Fitting a Nanobody to a DUF3168 Domain-Containing Protein

A binder must pay for every polar group it takes out of water, and it must cover nonpolar surface without crowding it. The site considered here, on a DUF3168 domain-containing protein from Lachnospiraceae, poses both problems at once. Methionines, a tyrosine and threonines lie beside a helix end that carries acidic, basic and neutral polar side chains. All structures and outcomes below are computed, and none has been tested by experiment.

Target sequence: MEPQQMLFTYLLTALRGKGYSVYDGALPLEDTPYPFIYLGDSQTVDENRKQVVQGMVYQTIHIWHNKESQRGTVSTIVLDVKMVCRELERQSGWIFSECSSQILPDNTTNKPLMHAVIEAGFKF

Starting nanobody: EVQLVESGGGLVQAGGSLRLSCVASGIIVSEYMMAWYRQPPGNERDWVATIILELTFYADSVKGRFTVSRDNAKNTLYLQMNSLEPEDTATYYCWDFKNKIWGQGTLVTVSS

Co-folded model of the target and the binder:
């Protein structure tokens, strides 16, 4: 079983099921409507154990919003991502590790953006 | 008490099909991540397929030939195996990731 692929596919499907625009691989087109979610890098960290493969799998999740009229929308999306992660924990017995998240302004364009980064980690 | 009981194994010629069943008690299979594994004779158990929600995942060796599914009314996990090959010969087990419970297994023998 490929933990990175399973986590990635689960998050993509579950977040789209909540009605979010979710992208992966190539960044979305320049005129993509806000808000949107981007599934970024994933990582698996294995521990060598004789009888059981154990490890952590991580998926970085990015959220962008243009901060127009919907204060707190980014915070709502962050909460939904965390809820999706807790549901995976409930069904799989994987342990959802502390998910670090930051909401920061992003000025890499000529317009201010809100950018949240979530590192979703699971011990399998 | 959680129990998983596999059935549907048997002898089949290469190119044939079988459907395996895993009947569960003590859990509701639709609420948990479930899997099929197989143990070829003299070898370790290998992962075959996983189902969580509506998502299915397959080992490369079985993609396109095997389909995992479940029937909530019967609380049963299925593995539909098509285009069987002699290398598919193994004892097949269902697995409950949450409770870490195996079934007893069902033997599939594929003859050339």
């Amino acid at each position: 079983m490929e933990p990175q692929q399973m986590l990635f596919t689960y998050l993509l499907t579950a977040l789209r099921g909540k009605g979010y625009s979710v992208y992966d691989g190539a960044l979305p087109l320049e005129d993509t409507p806000y808000p949107f979610i981007y599934l970024g890098d994933s990582q698996t960290v294995d521990e060598n154990r004789k009888q059981v493969v154990q490890g952590m799998v991580y998926q970085t999740i990015h959220i962008w919003h243009n901060k127009e009229s919907q204060r707190g929308t980014v915070s709502t999306i962050v909460l939904d991502v965390k809820m999706v992660c807790r549901e995976l924990e409930r069904q799989s017995g994987w342990i959802f590790s502390e998910c670090s998240s930051q909401i920061l302004p992003d000025n890499t364009t000529n317009k201010p953006l809100m950018h949240a980064v979530i590192e979703a980690g699971f011990k399998f | 008490e959680v129990q998983l009981v596999e059935s549907g194994g048997g002898l089949v010629q290469a190119g044939g099909s079988l459907r395996l069943s895993c009947v569960a008690s003590g859990i509701i299979v639709s609420e948990y991540m479930m899997a099929w594994y197989r143990q070829p004779p003299g070898n370790e158990r290998d992962w075959v397929a996983t189902i969580i929600l509506e998502l299915t995942f397959y080992a490369d060796s079985v993609k396109g030939r095997f389909t995992v599914s479940r029937d909530n009314a019967k609380n049963t996990l299925y593995l539909q195996m098509n285009s069987l090959e002699p290398e598919d010969t193994a004892t097949y087990y269902c697995w409950d990731f949450k409770n870490k419970i195996w079934g007893q297994g069902t033997l599939v023998t594929v003859s050339s």

Residues are numbered sequentially along each chain, without an antibody numbering scheme. At the start, the binder's CDR2 lies against target Met6, Thr9, Tyr10, Thr13 and Gln91, while CDR1 makes backbone hydrogen bonds to target Arg90 and Gln91. Each trial mutates the best binder so far, called the reference, and is compared with it.

Trial 1 makes p.Thr50Arg and p.Ile52Pro in CDR2, and the model finds binding far less likely. Thr50 touches target Met1, and Ile52 rests on target Tyr10 and Gln91. The variant cannot be placed reliably. A crowded charge or a proline-distorted backbone could each be responsible.

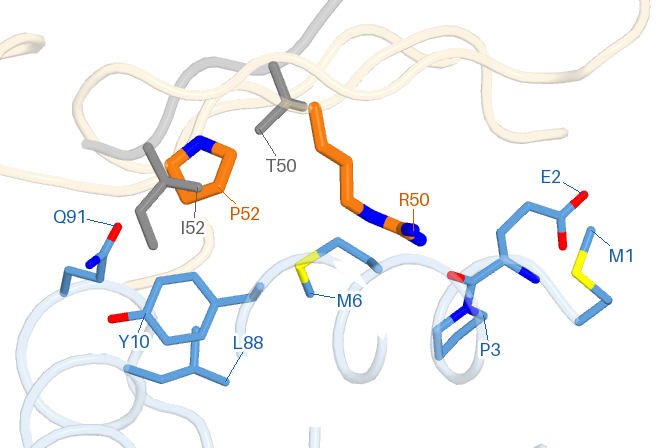
p.Thr50Arg and p.Ile52Pro near target Met1, Tyr10 and Gln91, with old side chains in gray, new ones in orange and target residues in blue. The close-ups each come from a single predicted structure, whose polar contacts are dashed; the text goes by what most predictions agree on, which may be fewer bonds.

Trial 2 pairs p.Thr50Leu with p.Phe97Leu in CDR3, giving a variant much less likely to bind, by the model. Both original residues touch target Met1, and Phe97 also meets target Ser92. The new pose is uncertain, but leucine is nonpolar, so a poor match of shape is a plausible cause.

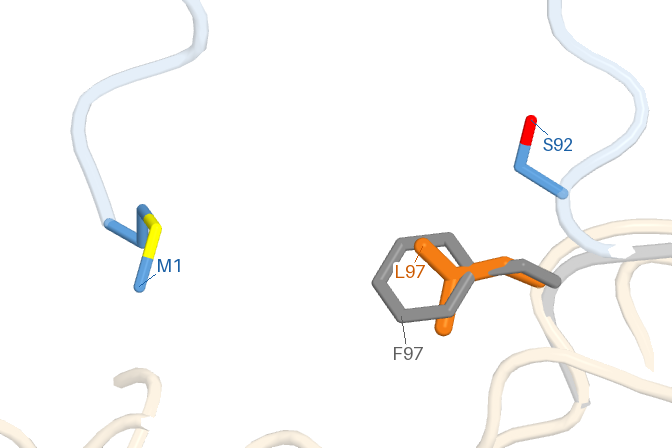
p.Phe97Leu beside target Met1 and Ser92.

In trial 3, p.Tyr32Lys in CDR1 and p.Lys98Asn in CDR3 sharply lower the predicted chance of binding. Tyr32 leans on target Gln91, while Lys98 only grazes the target from Glu89 to Gly93. A new lysine near target Arg90 might be repelled, though no dependable pose confirms this.

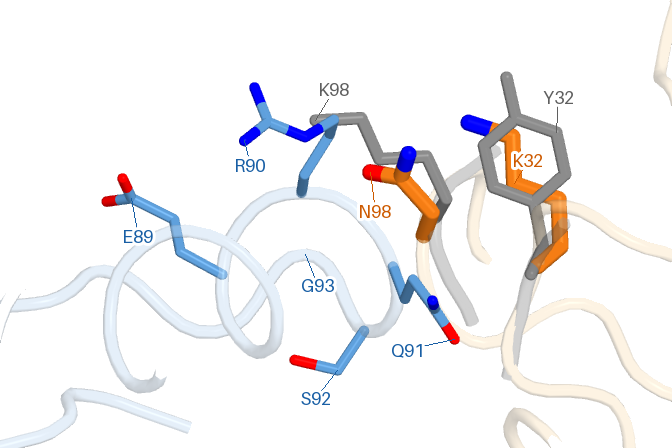
p.Tyr32Lys and p.Lys98Asn along target Glu89 to Gly93.

Trial 4 introduces p.Leu55His and p.Lys98Ser, and binding is far less likely, by the model. Leu55 in CDR2 covers target Thr9, Tyr10 and Thr13. A rigid, polar imidazole may suit that helix face poorly, but the pose is unresolved and Lys98 changes too.

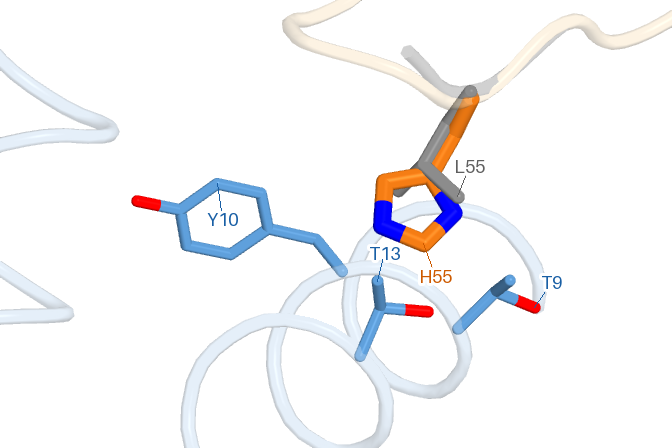
p.Leu55His, laid onto the reference pose, with target Thr9, Tyr10 and Thr13.

Trial 5 tests p.Met33His alone, which the model rates much less likely to bind. Met33 in CDR1 sits among target Met1, Met6 and Ser92, and its backbone hydrogen bonds to that of target Gln91. No clear pose survives, suggesting that histidine cannot replace a flexible, nonpolar chain here.

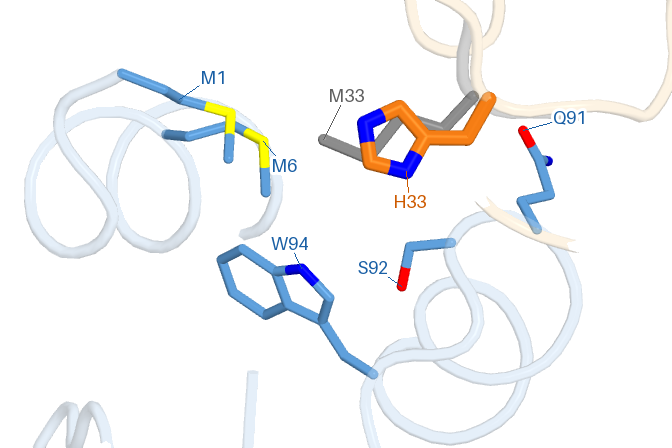
p.Met33His, laid onto the reference pose, among target Met1, Met6, Gln91 and Ser92.

With p.Phe57Met in CDR2, trial 6 is less likely to bind, by the model. Phe57 lies on target Met6 and Thr9. Methionine stays nonpolar but may fit this arrangement less well, and its own contacts cannot be assigned.

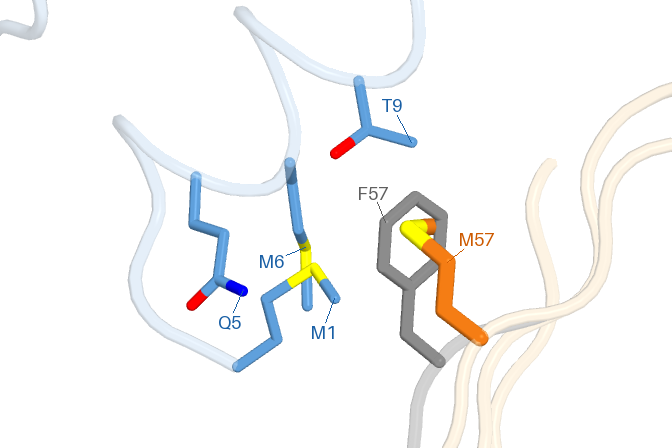
p.Phe57Met near target Met6 and Thr9.

Trial 7 makes p.Met33Phe, and the modelled likelihood of binding falls steeply. The contacts with target Met1, Met6 and Ser92 give way to an uncertain pose. Since polar and nonpolar rings both fare badly, the position probably selects for shape.

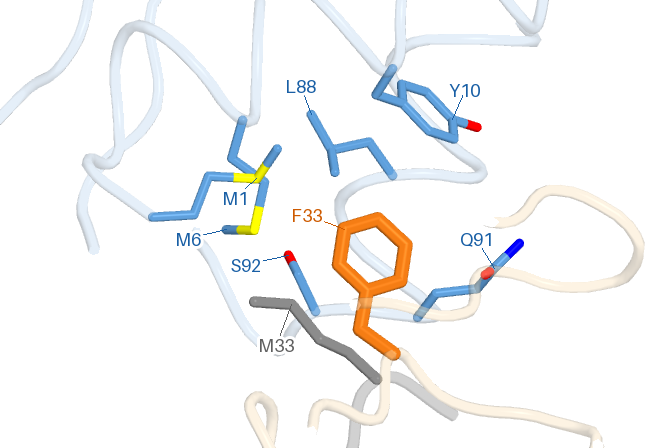
p.Met33Phe among target Met1, Met6, Gln91 and Ser92.

Trial 8 combines p.Leu53Trp and p.Phe57Val in CDR2, and the pair is far less likely to bind, by the model. Leu53 sits against target Tyr10 and Gln91, where an indole may be too bulky. Phe57 shrinks at the same time, and without a trustworthy pose the effects cannot be separated.

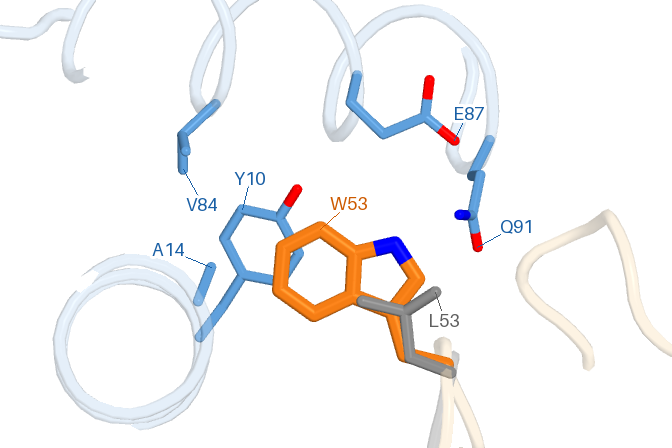
p.Leu53Trp, laid onto the reference pose, near target Tyr10, Glu87 and Gln91.

In trial 9, p.Glu31Asn in CDR1 leaves the predicted chance of binding essentially unchanged. The backbone hydrogen bond to target Arg90 persists, as expected of a bond that needs no particular side chain. Binder Phe97 loses touch with target Met1 at no evident cost. The mutation is not kept.

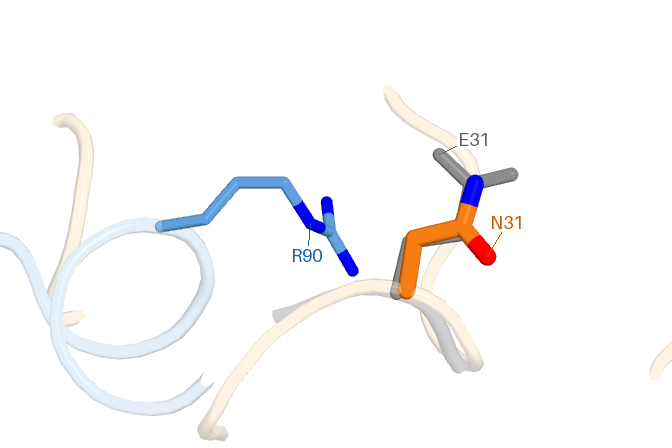
p.Glu31Asn beside target Arg90.

Trial 10 brings together p.Met33Ala and p.Phe57Ile, and the model judges binding less likely. Both original residues touch target Met6, so trimming them may leave it poorly covered, although the new pose is unreliable. The starting design remains the reference.

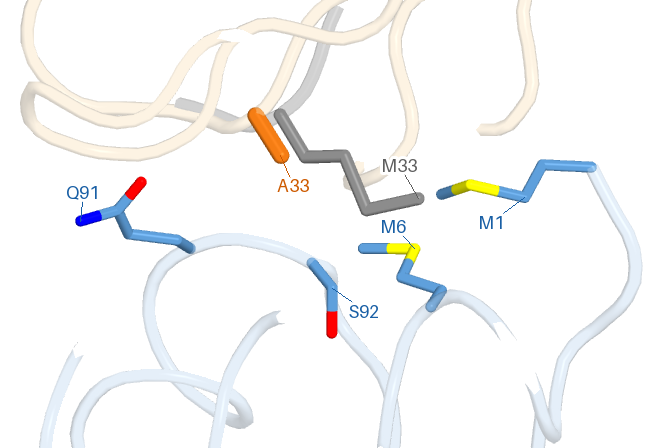
p.Met33Ala among target Met1, Met6, Gln91 and Ser92.

Trial 11 makes p.Ile52Thr and p.Leu53Arg, and the variant is more likely to bind, by the model. Both old residues rest on target Tyr10 and Gln91. Thr52 keeps the Tyr10 contact, while Arg53 forms a salt bridge with target Glu87 and a backbone hydrogen bond to Gln91, despite approaching the like charge of target Arg90.

The pose also shifts. Binder Glu54 gains a hydrogen bond to target Tyr10 but nears the acidic Glu87, and binder Met33 settles against Gln91. Met33 and Phe97 leave target Met1, and Phe57 leaves target Met6. Polar partners plausibly suit this polar edge better than hydrocarbon does, though neither mutation can be credited alone. Both enter the reference.

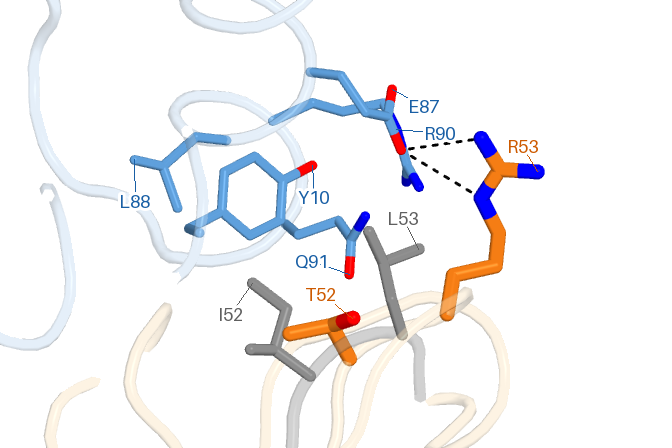
p.Ile52Thr and p.Leu53Arg with target Tyr10, Glu87, Arg90 and Gln91.

Trial 12 applies p.Phe97Leu and p.Lys100Leu in CDR3, making binding much less likely in the model. Phe97 now lies on target Met6 and Ser92, and Lys100 merely brushes target Phe124. The variant has no settled pose. Leucine at 97 has appeared in two unfavorable pairs, but never alone.

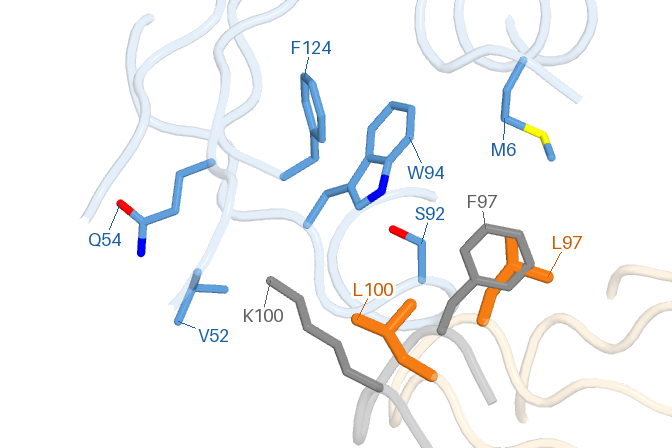
p.Phe97Leu and p.Lys100Leu near target Met6, Ser92 and Phe124.

Trial 13, with p.Tyr32Thr and p.Arg53Lys, is about as likely to bind as the reference, by the model. Thr32 hardly reaches target Gln91. Lys53 keeps the backbone bond to Gln91 and stays near target Arg90, but loses the salt bridge to target Glu87. Binder Lys98 gains a hydrogen bond to the Arg90 backbone, which may compensate. The salt bridge thus seems dispensable in this combination, and the reference stands.

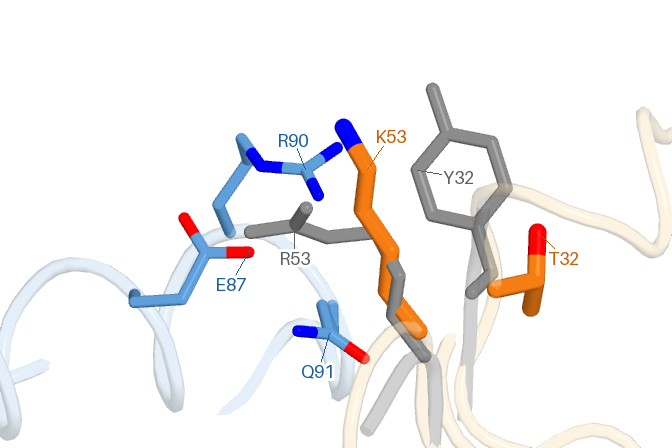
p.Tyr32Thr and p.Arg53Lys with target Glu87, Arg90 and Gln91.

In trial 14, p.Glu31Gln and p.Met33Leu leave the design far less likely to bind, by the model. In this reference, Glu31 has a salt bridge to target Arg90, and Met33 fits among target Met6, Leu88, Gln91 and Ser92. Glutamine removes the charge and leucine adds a branch. Either could account for the lack of a credible pose.

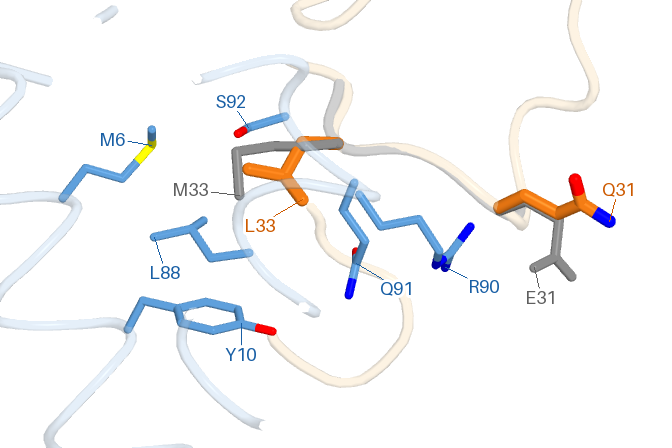
p.Glu31Gln and p.Met33Leu near target Met6, Leu88, Arg90 and Gln91.

Trial 15 makes only p.Thr52Asn, and predicted binding becomes much less likely. Thr52 rests on target Tyr10, whereas the asparagine variant cannot be positioned with confidence. Threonine and the original isoleucine both branch at the beta carbon and offer nonpolar surface to the ring, which may be what this position needs.

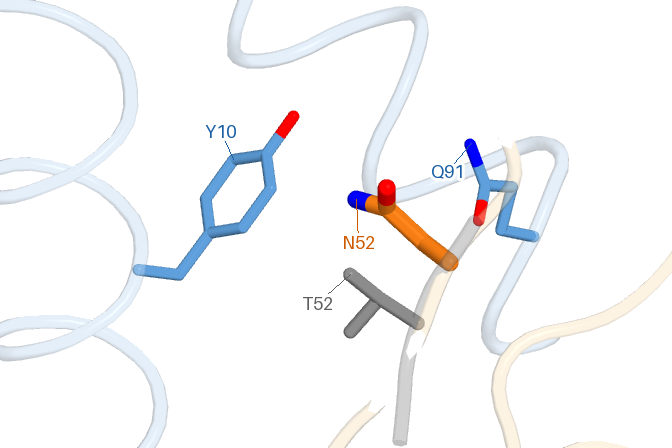
p.Thr52Asn near target Tyr10 and Gln91.

Trial 16 joins p.Tyr32His to p.Phe97Glu, and the model finds binding more likely. His32 has only a glancing contact with target Gln91. Glu97 gives up target Met6, stays against Ser92 and hydrogen bonds to target Trp94, whose indole NH is a natural partner for a carboxylate.

Elsewhere, binder Thr50 reaches target Met6, and binder Lys98 meets Ser92 and bonds to the Arg90 backbone, while Glu31 loses its backbone bond to Arg90. The Trp94 bond is a plausible source of the gain, but it is not isolated. Both mutations are carried forward.

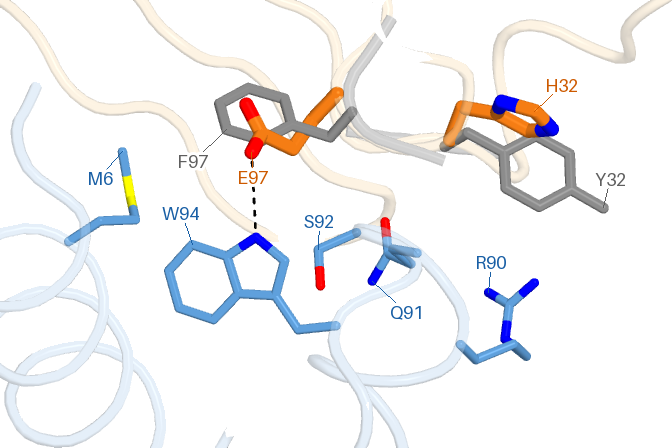
p.Tyr32His and p.Phe97Glu with target Met6, Gln91, Ser92 and Trp94.

With p.Thr52Arg and p.Leu55Thr, trial 17 is far less likely to bind, by the model. Thr52 touches target Tyr10, and Leu55 spans target Tyr10, Thr13 and Ala14. Arginine may crowd the tyrosine while threonine covers less of the helix, but the pose is too uncertain to tell.

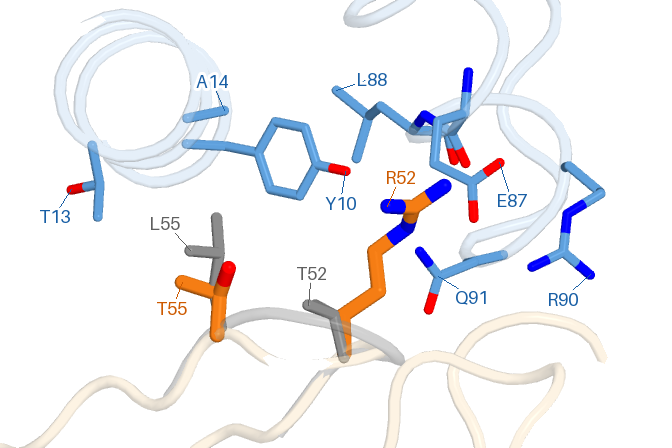
p.Thr52Arg and p.Leu55Thr, laid onto the reference pose, with target Tyr10, Thr13 and Ala14.

Trial 18 makes p.Phe57Val alone, and the design is more likely to bind, by the model. Phe57 in this reference lies across target Thr9, Tyr10 and Thr13, whereas Val57 touches target Met1. Binder Leu55 trades target Ala14 for Met6 and Thr9, and binder Glu54 settles on Tyr10. Framework Tyr37 loses a hydrogen bond to the Met1 backbone.

Removing the ring appears to let its neighbors sit better on the helix. The same mutation belongs to the unfavorable pair in trial 8, where its partner and the starting pose differ, so its value may depend on context. Val57 joins the reference.

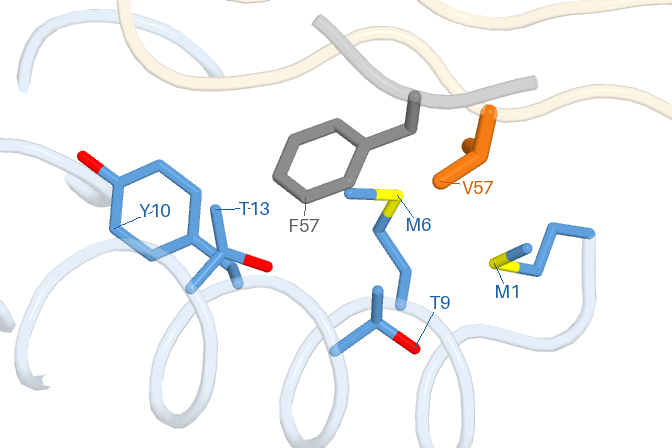
p.Phe57Val with target Met1, Met6, Thr9, Tyr10 and Thr13.

Trial 19 makes p.Arg53Gly and p.Val57Thr, and the predicted chance of binding drops greatly. Gly53 keeps the backbone bond to target Gln91 but has no salt bridge to Glu87. Thr57 moves from target Met1 to Thr9 and Thr13, and binder Glu54 loses both its bond and its packing with target Tyr10. New contacts from binder Tyr37, Thr52 and Leu55 do not make up the difference. Because lysine is tolerated at 53 without the salt bridge, a looser loop and the disturbed Tyr10 contacts seem likelier causes.

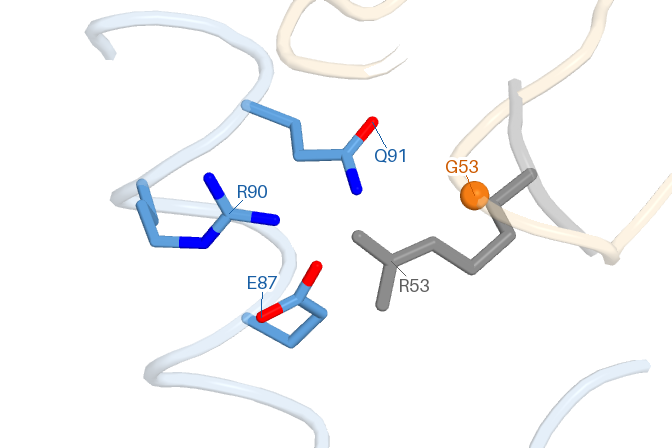
p.Arg53Gly near target Glu87, Arg90 and Gln91.

The best design is therefore that of trial 18, carrying p.Tyr32His, p.Ile52Thr, p.Leu53Arg, p.Phe57Val and p.Phe97Glu. By the model, it is far more likely to bind than the start, and its interface is predicted with confidence.

Final nanobody: EVQLVESGGGLVQAGGSLRLSCVASGIIVSEHMMAWYRQPPGNERDWVATITRELTVYADSVKGRFTVSRDNAKNTLYLQMNSLEPEDTATYYCWDEKNKIWGQGTLVTVSS

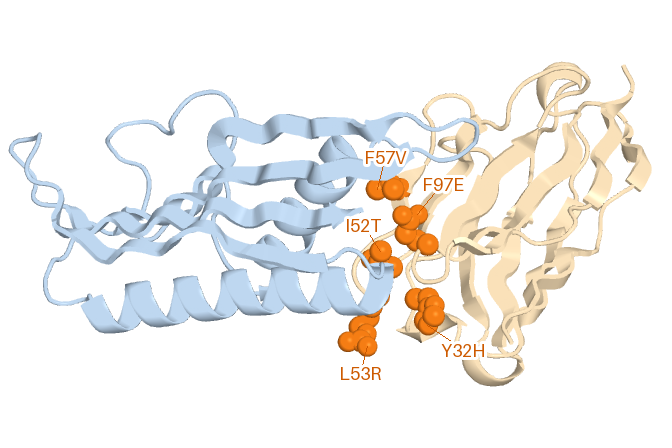
The final complex, with the target in pale blue, the binder in pale orange and side chains that differ from the start as orange spheres.

The predictions favor closely fitted nonpolar contacts on the target's first helix and N terminus. Binder Met33 anchors target Met6, Gln91 and Ser92, and Leu55 covers Met6, Thr9, Tyr10 and Thr13. Compact, beta-branched residues suit binder positions 50, 52 and, in the final pose, 57, with framework Trp47 joining Val57 on target Met1.

On the polar side, the model favors complementary partners: binder Glu31 for target Arg90, a long basic residue at 53 near Glu87, Glu54 for Tyr10 and Gln91, Glu97 for Trp94, and Lys98 along the backbone from Arg90 to Gly93. The clearest changes to avoid are rings at 33 and asparagine at 52. Other replacements of Met33, polar residues at 55, proline or arginine at 52, tryptophan or glycine at 53 and leucine at 97 also fare poorly, though only in combination with other mutations.